The target was an HPt domain-containing protein from Pseudomonadota, possibly a single domain of it: MSEPQNPGSPGATPPSAPAGLDAVALGRLRELDPDGRHGVLQRVLTAFETSLSRMLVQLAAEREGGNAAVVAGVAHTLKSSSASVGALELARACAEVEHRLRTGEPGSLGGDIERLTLAGESALATVRAMLRP

The starting binder was a nanobody: QVQLVETGGGLVQPGGSLKLSCAASGSISSFAKMGWYRQAPGKQRELVATMVGGVAIISEDSVKGRFTISRDNAKNTVYLQMNSLKPEDTAVYYCNAQSFGGGYSDYWGQGTQVTVSS

Computed backbone of the complex, before any changes:
């Protein structure tokens, strides 16, 4: 057993390659369209790619003297949409940034934007690779 | 604790309309998926319509063109507008929501009866 300690996603403990989307989340999308005839996976990934692309532009616009409310709104929206496609690292980042901004915990808006941007760009690359095999 | 509360079911004549509503309450403030399944007597539960990632997924069977799903994310509420109802739509309609935070959990409502009969 080359991968006995990681019974989760196929491929076991992944190396540092671009993080894949969570297999359980993708499996639940496939269950909505078991024979693939309705294109559910493609439609959901395409919608996510479009929304994420737009929100990364929004985050970039807030980089200098940005508006915390805009950043919190982006985090709120991406939290649920990233979870829907299994982009779980982005979902976690969104939840943590939204929480920090709502509660006023120590940190910086610039740091929030950088974290969301890095996680978002990684998720975007993964989704684009899946959409264009 | 998550609670899904369905409303809007009832008795309607063929050709009529109903609007189902499902509101989620409790400790979870966002869901990756919210939608509707139905189960007619003696049949397996089947997908009617769901919203996932901002995308409406509607059964291609007899409901396409007649049913519309919408979602209010701020209220954690999903709606099913059912038009041109037929006796074949008679079923218990169940709200379903899925969260993905920390793990995957399915939540189901108690169901609301829709009866289409003359």
């Amino acid at each position: 057993m080359s991968e006995p300690q990681n019974p989760g996603s196929p491929g076991a403990t992944p190396p540092s390659a671009p993080a894949g989307l969570d297999a359980v989340a993708l499996g639940r999308l496939r269950e909505l369209d078991p024979d693939g005839r309705h294109g559910v996976l493609q439609r959901v990934l395409t919608a996510f790619e479009t929304s994420l692309s737009r929100m990364l532009v929004q985050l970039a616009a807030e980089r200098e003297g940005g508006n915390a409310a805009v950043v919190a709104g982006v985090a709120h929206t991406l939290k649920s949409s990233s979870a829907s496609v299994g982009a779980l690292e982005l979902a976690r980042a969104c939840a943590e940034v939204e929480h920090r901004l709502r509660t006023g915990e120590p940190g910086s808006l610039g740091g929030d934007i950088e974290r969301l941007t890095l996680a978002g760009e990684s998720a975007l690359a993964t989704v684009r690779a899946m959409l264009r095999p | 604790q998550v609670q899904l509360v369905e409303t809007g079911g009832g008795l309607v004549q063929p050709g009529g309309s109903l609007k189902l509503s499902c509101a989620a309450s409790g400790s979870i403030s966002s869901f990756a998926k919210m939608g509707w399944y139905r189960q007619a007597p003696g049949k397996q539960r089947e997908l009617v319509a769901t919203m996932v990632g901002g995308v409406a997924i509607i059964s291609e069977d007899s409901v396409k063109g007649r049913f519309t799903i919408s979602r209010d994310n701020a209220k954690n509420t999903v709606y099913l507008q059912m038009n041109s109802l037929k006796p074949e739509d008679t079923a218990v309609y169940y709200c379903n929501a899925q969260s993905f935070g920390g793990g995957y959990s399915d939540y189901w409502g108690q169901g609301t009866q829709v009866t289409v009969s003359s």

The site was largely helical. The nanobody's CDR2 lay against a hydrophobic patch formed by target Leu29, Leu32, Val40 and Val44, while CDR1 and CDR3 met target Ala83, and CDR3 also reached target Arg28. Numbering is sequential along each chain and follows no antibody scheme. All structures and binding outcomes here were predicted by a model, not measured.

## Trial 1: positions 32 and 98

Changing alanine 32 to aspartate and glutamine 98 to glutamate weakened predicted binding. Binder Ala32 had rested on target Ala83 and made a backbone hydrogen bond to Ser84, whereas the aspartate only grazed them. Binder Glu98 lost the glutamine's contact with target Arg28 despite their opposite charges. The start remained the working design.

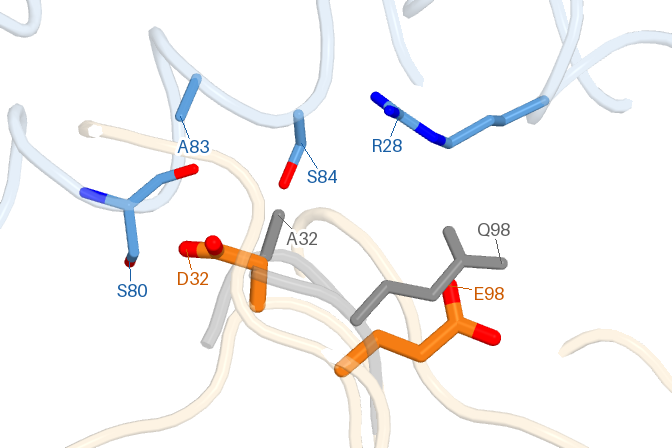
Alanine 32 to aspartate and glutamine 98 to glutamate (old gray, new orange), with target Arg28, Ala83 and Ser84 (blue). Here and below, any dashes link polar atoms that lie close in one sampled model; the discussion ignores those that don't recur across predictions.

## Trial 2: positions 100 and 106

With phenylalanine 100 to histidine and aspartate 106 to asparagine, the variant scored far below the working design. The original residues had packed on target Ala83 and formed a salt bridge with target Arg28, respectively. A more polar ring or the missing charge could have been costly, but no reliable pose emerged.

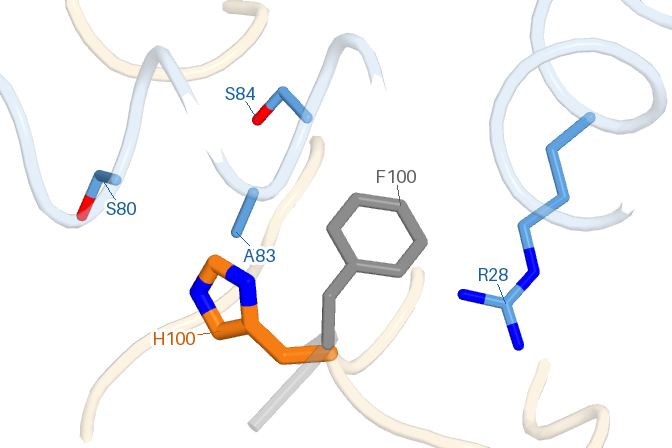
Phenylalanine 100 to histidine, with target Arg28, Ala83 and Ser84.

## Trial 3: positions 52 and 100

Predicted binding was much weaker after changing valine 52 to threonine and phenylalanine 100 to tyrosine. Each put a hydroxyl on a side chain that had made a nonpolar contact, with target Leu29 and Ala83 respectively. The complex was too uncertain to show which mattered.

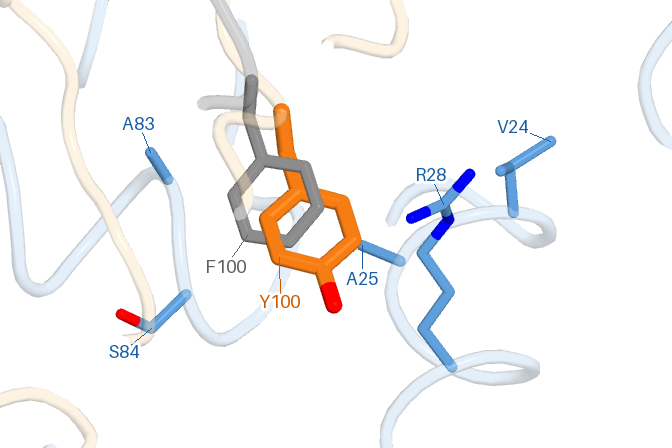
Phenylalanine 100 to tyrosine, overlaid on the earlier pose, with target Ala25, Arg28 and Ala83.

## Trial 4: positions 53 and 57

Glycine 53 to arginine with isoleucine 57 to threonine was expected to reduce affinity sharply. The glycine's backbone had hydrogen-bonded to target Ser84, and the isoleucine had rested on target Val40. Added polarity may have suited this surface poorly, though the variant could not be placed with confidence.

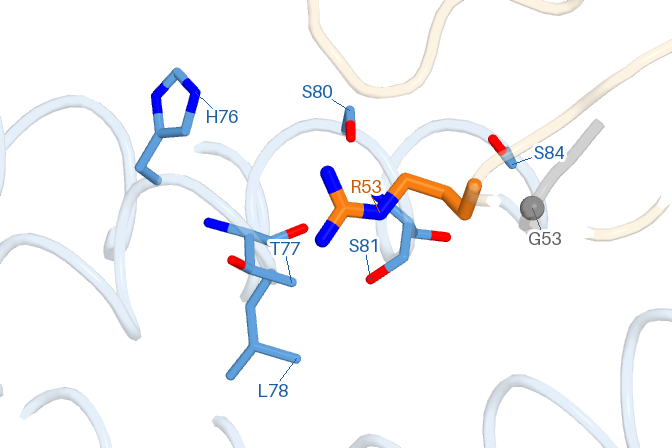
Glycine 53 to arginine, overlaid on the earlier pose, with target Ser80, Ser81 and Ser84.

## Trial 5: positions 53 and 55

Pairing glycine 53 to arginine with valine 55 to serine also scored far below the working design, and the pose was unreliable. Serine probably could not reproduce the valine's packing against target Arg43 and Val44. Binder Arg53 was common to both setbacks but was never tried alone.

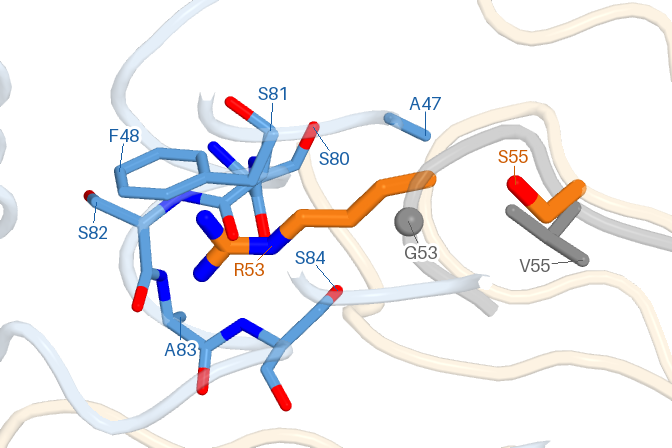
Glycine 53 to arginine and valine 55 to serine, overlaid on the earlier pose, with target Ala47, Phe48 and Ser84.

## Trial 6: positions 32, 100 and 101

A variant combining alanine 32 to asparagine, phenylalanine 100 to tyrosine and glycine 101 to valine was predicted to bind far more weakly. The alanine and phenylalanine had both touched target Ala83, while the glycine had no stable partner. Without a trustworthy pose, contacts could not explain the drop.

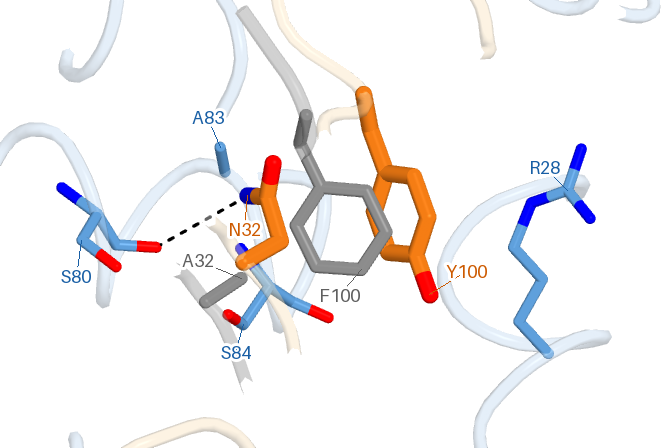
Phenylalanine 100 to tyrosine and alanine 32 to asparagine, with target Arg28, Ser80, Ala83 and Ser84.

## Trial 7: positions 31 and 106

Changing phenylalanine 31 to aspartate and aspartate 106 to leucine greatly weakened predicted binding and left the pose uncertain. Leucine could not keep the salt bridge to target Arg28. The phenylalanine had only brushed target Ser80, though it may have supported its own loop.

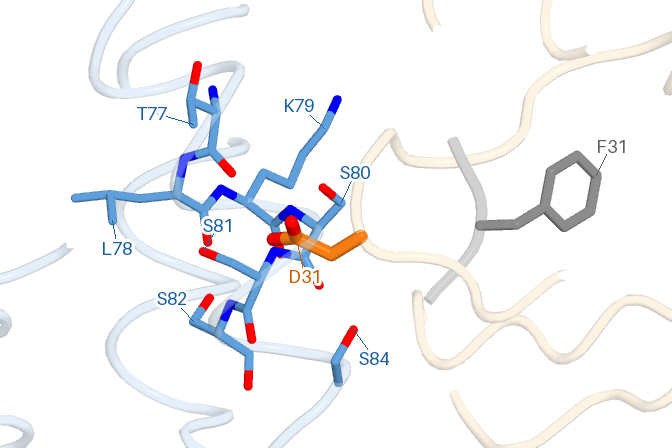
Phenylalanine 31 to aspartate, overlaid on the earlier pose, with target Lys79, Ser80 and Ser84.

## Trial 8: positions 30, 55 and 56

Serine 30 to glutamine, valine 55 to phenylalanine and alanine 56 to histidine together scored far below the working design. The serine had been peripheral, but the valine had packed against target Arg43 and Val44, and the alanine's backbone had hydrogen-bonded to that arginine. Bulkier residues may have crowded this fit, although there was no dependable pose to check.

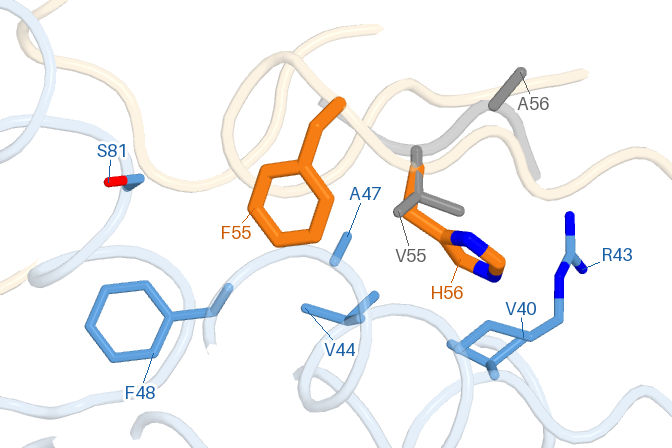
Valine 55 to phenylalanine and alanine 56 to histidine, overlaid on the earlier pose, with target Val40, Arg43 and Val44.

## Trial 9: positions 29, 30 and 100

With serine 29 to aspartate, serine 30 to aspartate and phenylalanine 100 to tyrosine, the nanobody was predicted to bind more tightly. Both serines had scarcely reached target Lys79. Now binder Asp29 formed a salt bridge with it and Asp30 packed against it, placing negative charge beside a positive side chain. Binder Tyr100 kept the contact with target Ala83 and added Ala25, Arg28 and Ser84.

The same tyrosine had appeared in two much poorer variants, so the accompanying replacements evidently mattered. This variant became the working design.

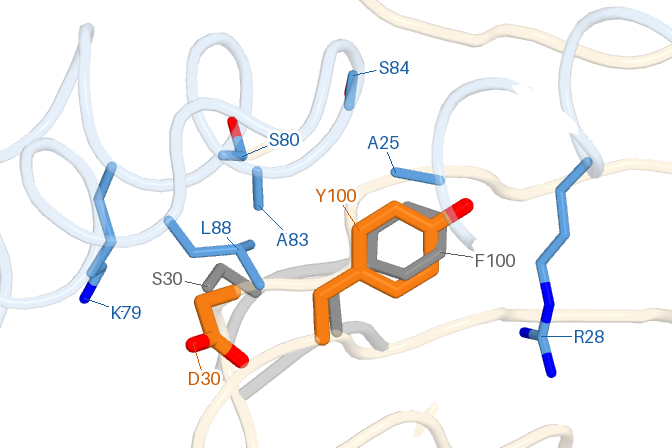
Phenylalanine 100 to tyrosine and serine 30 to aspartate, with target Ala25, Arg28, Lys79 and Ala83.

## Trial 10: positions 30 and 104

Aspartate 30 to glutamate with tyrosine 104 to lysine was expected to reduce affinity greatly. The tyrosine had hydrogen-bonded to target Asp22 and lain against Val24 and Arg28. The lysine held no lasting contact, perhaps repelled by that arginine. Binder Glu30 still touched target Lys79, but the salt bridge from binder Asp29 disappeared.

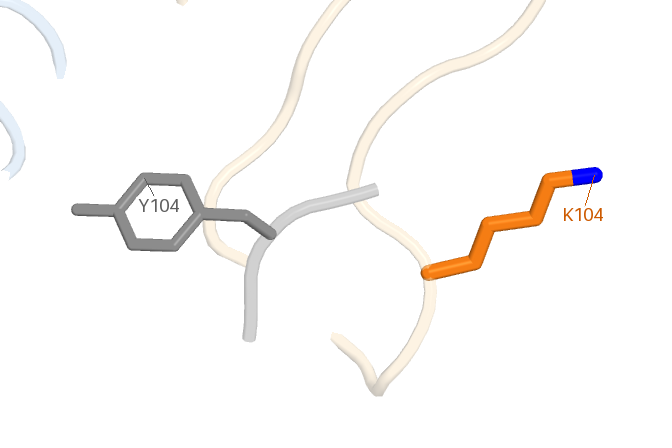
Tyrosine 104 to lysine, with the old binder overlaid on the new pose.

## Trial 11: positions 30 and 52

Predicted binding was weaker with aspartate 30 to tyrosine and valine 52 to isoleucine. The tyrosine kept target Lys79 and added Ser80, while the isoleucine kept target Leu29 and added Ser84. These contacts did not explain the decline, though removing a negative charge near the lysine may have contributed.

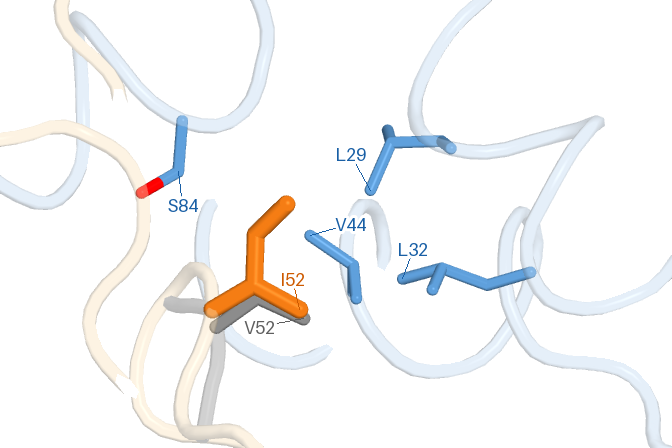
Valine 52 to isoleucine, with target Leu29, Leu32, Val44 and Ser84.

## Trial 12: positions 29 and 100

The variant carrying aspartate 29 to glycine and tyrosine 100 to phenylalanine scored below the working design. The salt bridge to target Lys79 vanished, and the ring's contacts shrank to target Ala83 alone. Binder Asp30 and Ala32 also lost packing. A new salt bridge between binder Asp61 and target Arg37 apparently did not compensate.

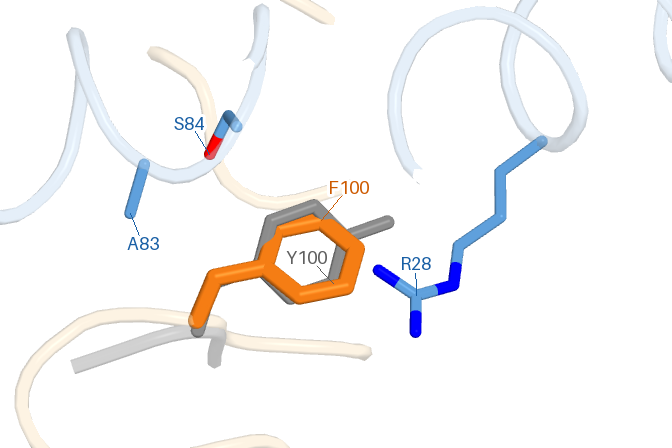
Tyrosine 100 to phenylalanine, with the old binder overlaid on the new pose beside target Arg28, Ala83 and Ser84.

## Trial 13: position 53

Glycine 53 to leucine, made alone, was expected to enhance affinity. In place of the glycine's backbone hydrogen bond to target Ser84, the leucine packed against target Val44 and Ser81. It probably filled partly hydrophobic space, which a charged arginine would suit less well. Binder Asp30 shifted from target Lys79 to a hydrogen bond with His76, and binder Ala32 lost its packing on target Ala83 and its backbone bond to Ser84. The leucine joined the working design.

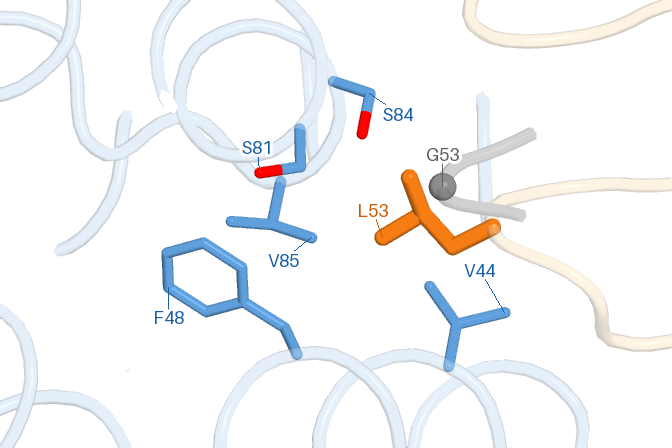
Glycine 53 to leucine, with target Val44, Phe48, Ser81 and Ser84.

## Trial 14: positions 32, 53 and 104

Alanine 32 to serine, leucine 53 to glycine and tyrosine 104 to arginine made predicted binding much weaker. Binder positions 32 and 53 regained backbone hydrogen bonds to target Ser84, but the leucine's packing was gone. Binder Arg104 touched target Val24 and made a backbone hydrogen bond to Arg28, where the tyrosine had packed. The added bonds seemed a poor exchange for side-chain packing, though no single replacement could be blamed.

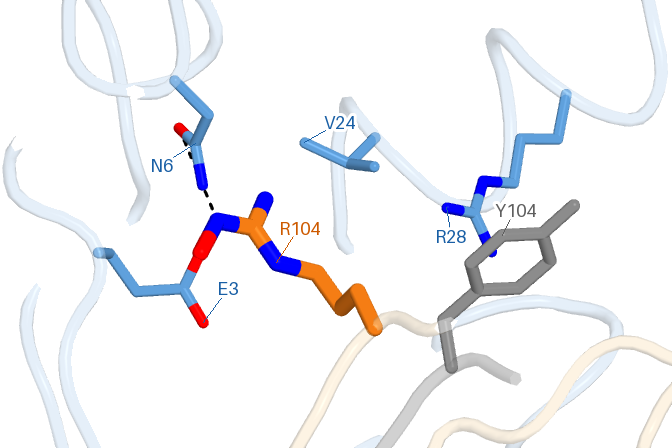
Tyrosine 104 to arginine, with target Val24 and Arg28.

## Trial 15: positions 32 and 101

After changing alanine 32 to asparagine and glycine 101 to valine, predicted binding was stronger. The alanine had simply rested on target Ser84, whereas the asparagine hydrogen-bonded to Ser84 and to both the side chain and backbone of Ser80. The valine gave an unengaged position packing against target Lys79 and Ser80. Binder Leu53 gained contact with target Ser84 and binder Tyr100 with target Arg28, while binder Asp30 left target His76.

Both replacements were kept. They had fared badly in trial 6, without binder Asp29, Asp30 and Leu53, suggesting that they needed some of that support.

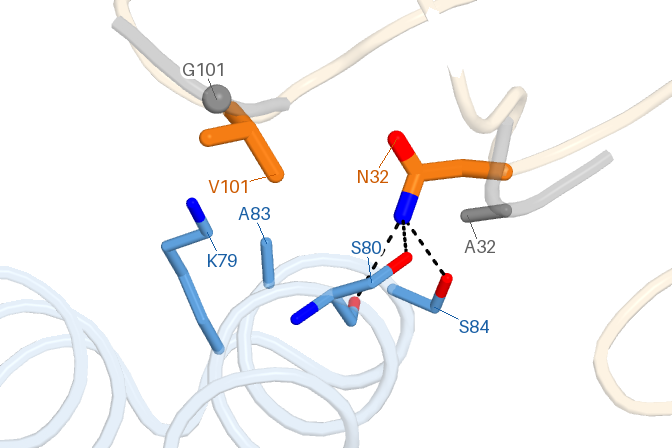
Alanine 32 to asparagine and glycine 101 to valine, with target Lys79, Ser80, Ala83 and Ser84.

## The resulting design

The best design came from trial 15 and scored far above the start, with a confidently predicted interface. It carried Asp29, Asp30, Asn32, Leu53, Tyr100 and Val101: QVQLVETGGGLVQPGGSLKLSCAASGSIDDFNKMGWYRQAPGKQRELVATMVLGVAIISEDSVKGRFTISRDNAKNTVYLQMNSLKPEDTAVYYCNAQSYVGGYSDYWGQGTQVTVSS

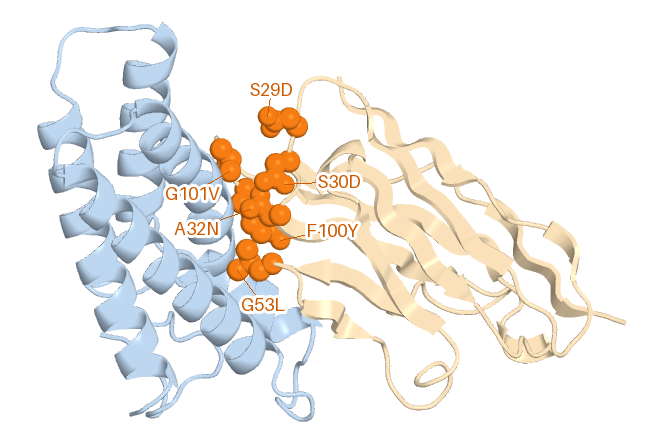
The final complex, with the target pale blue, the binder pale orange and side chains changed from the start as orange spheres.

The predictions favored hydrophobic residues at binder positions 52, 53, 55 and 57, covering target Leu32, Val40, Val44 and Phe48. Binder Leu53 was the only gain tested in isolation. Along target Lys79 to Ser84, they favored a hydrogen-bonding amide at binder position 32, tyrosine at 100 and a compact nonpolar residue at 101, once the earlier replacements were present. Binder Tyr100 and Tyr104 supplied aromatic packing against target Arg28. Aspartates at binder positions 29 and 30 accompanied an improvement, although neither was among the final main contacts.

Changes to avoid, all judged in combinations, were positive charge at binder positions 53 or 104, polar replacements in the hydrophobic part of CDR2, extra bulk at 55 and 56, and loss of Asp106.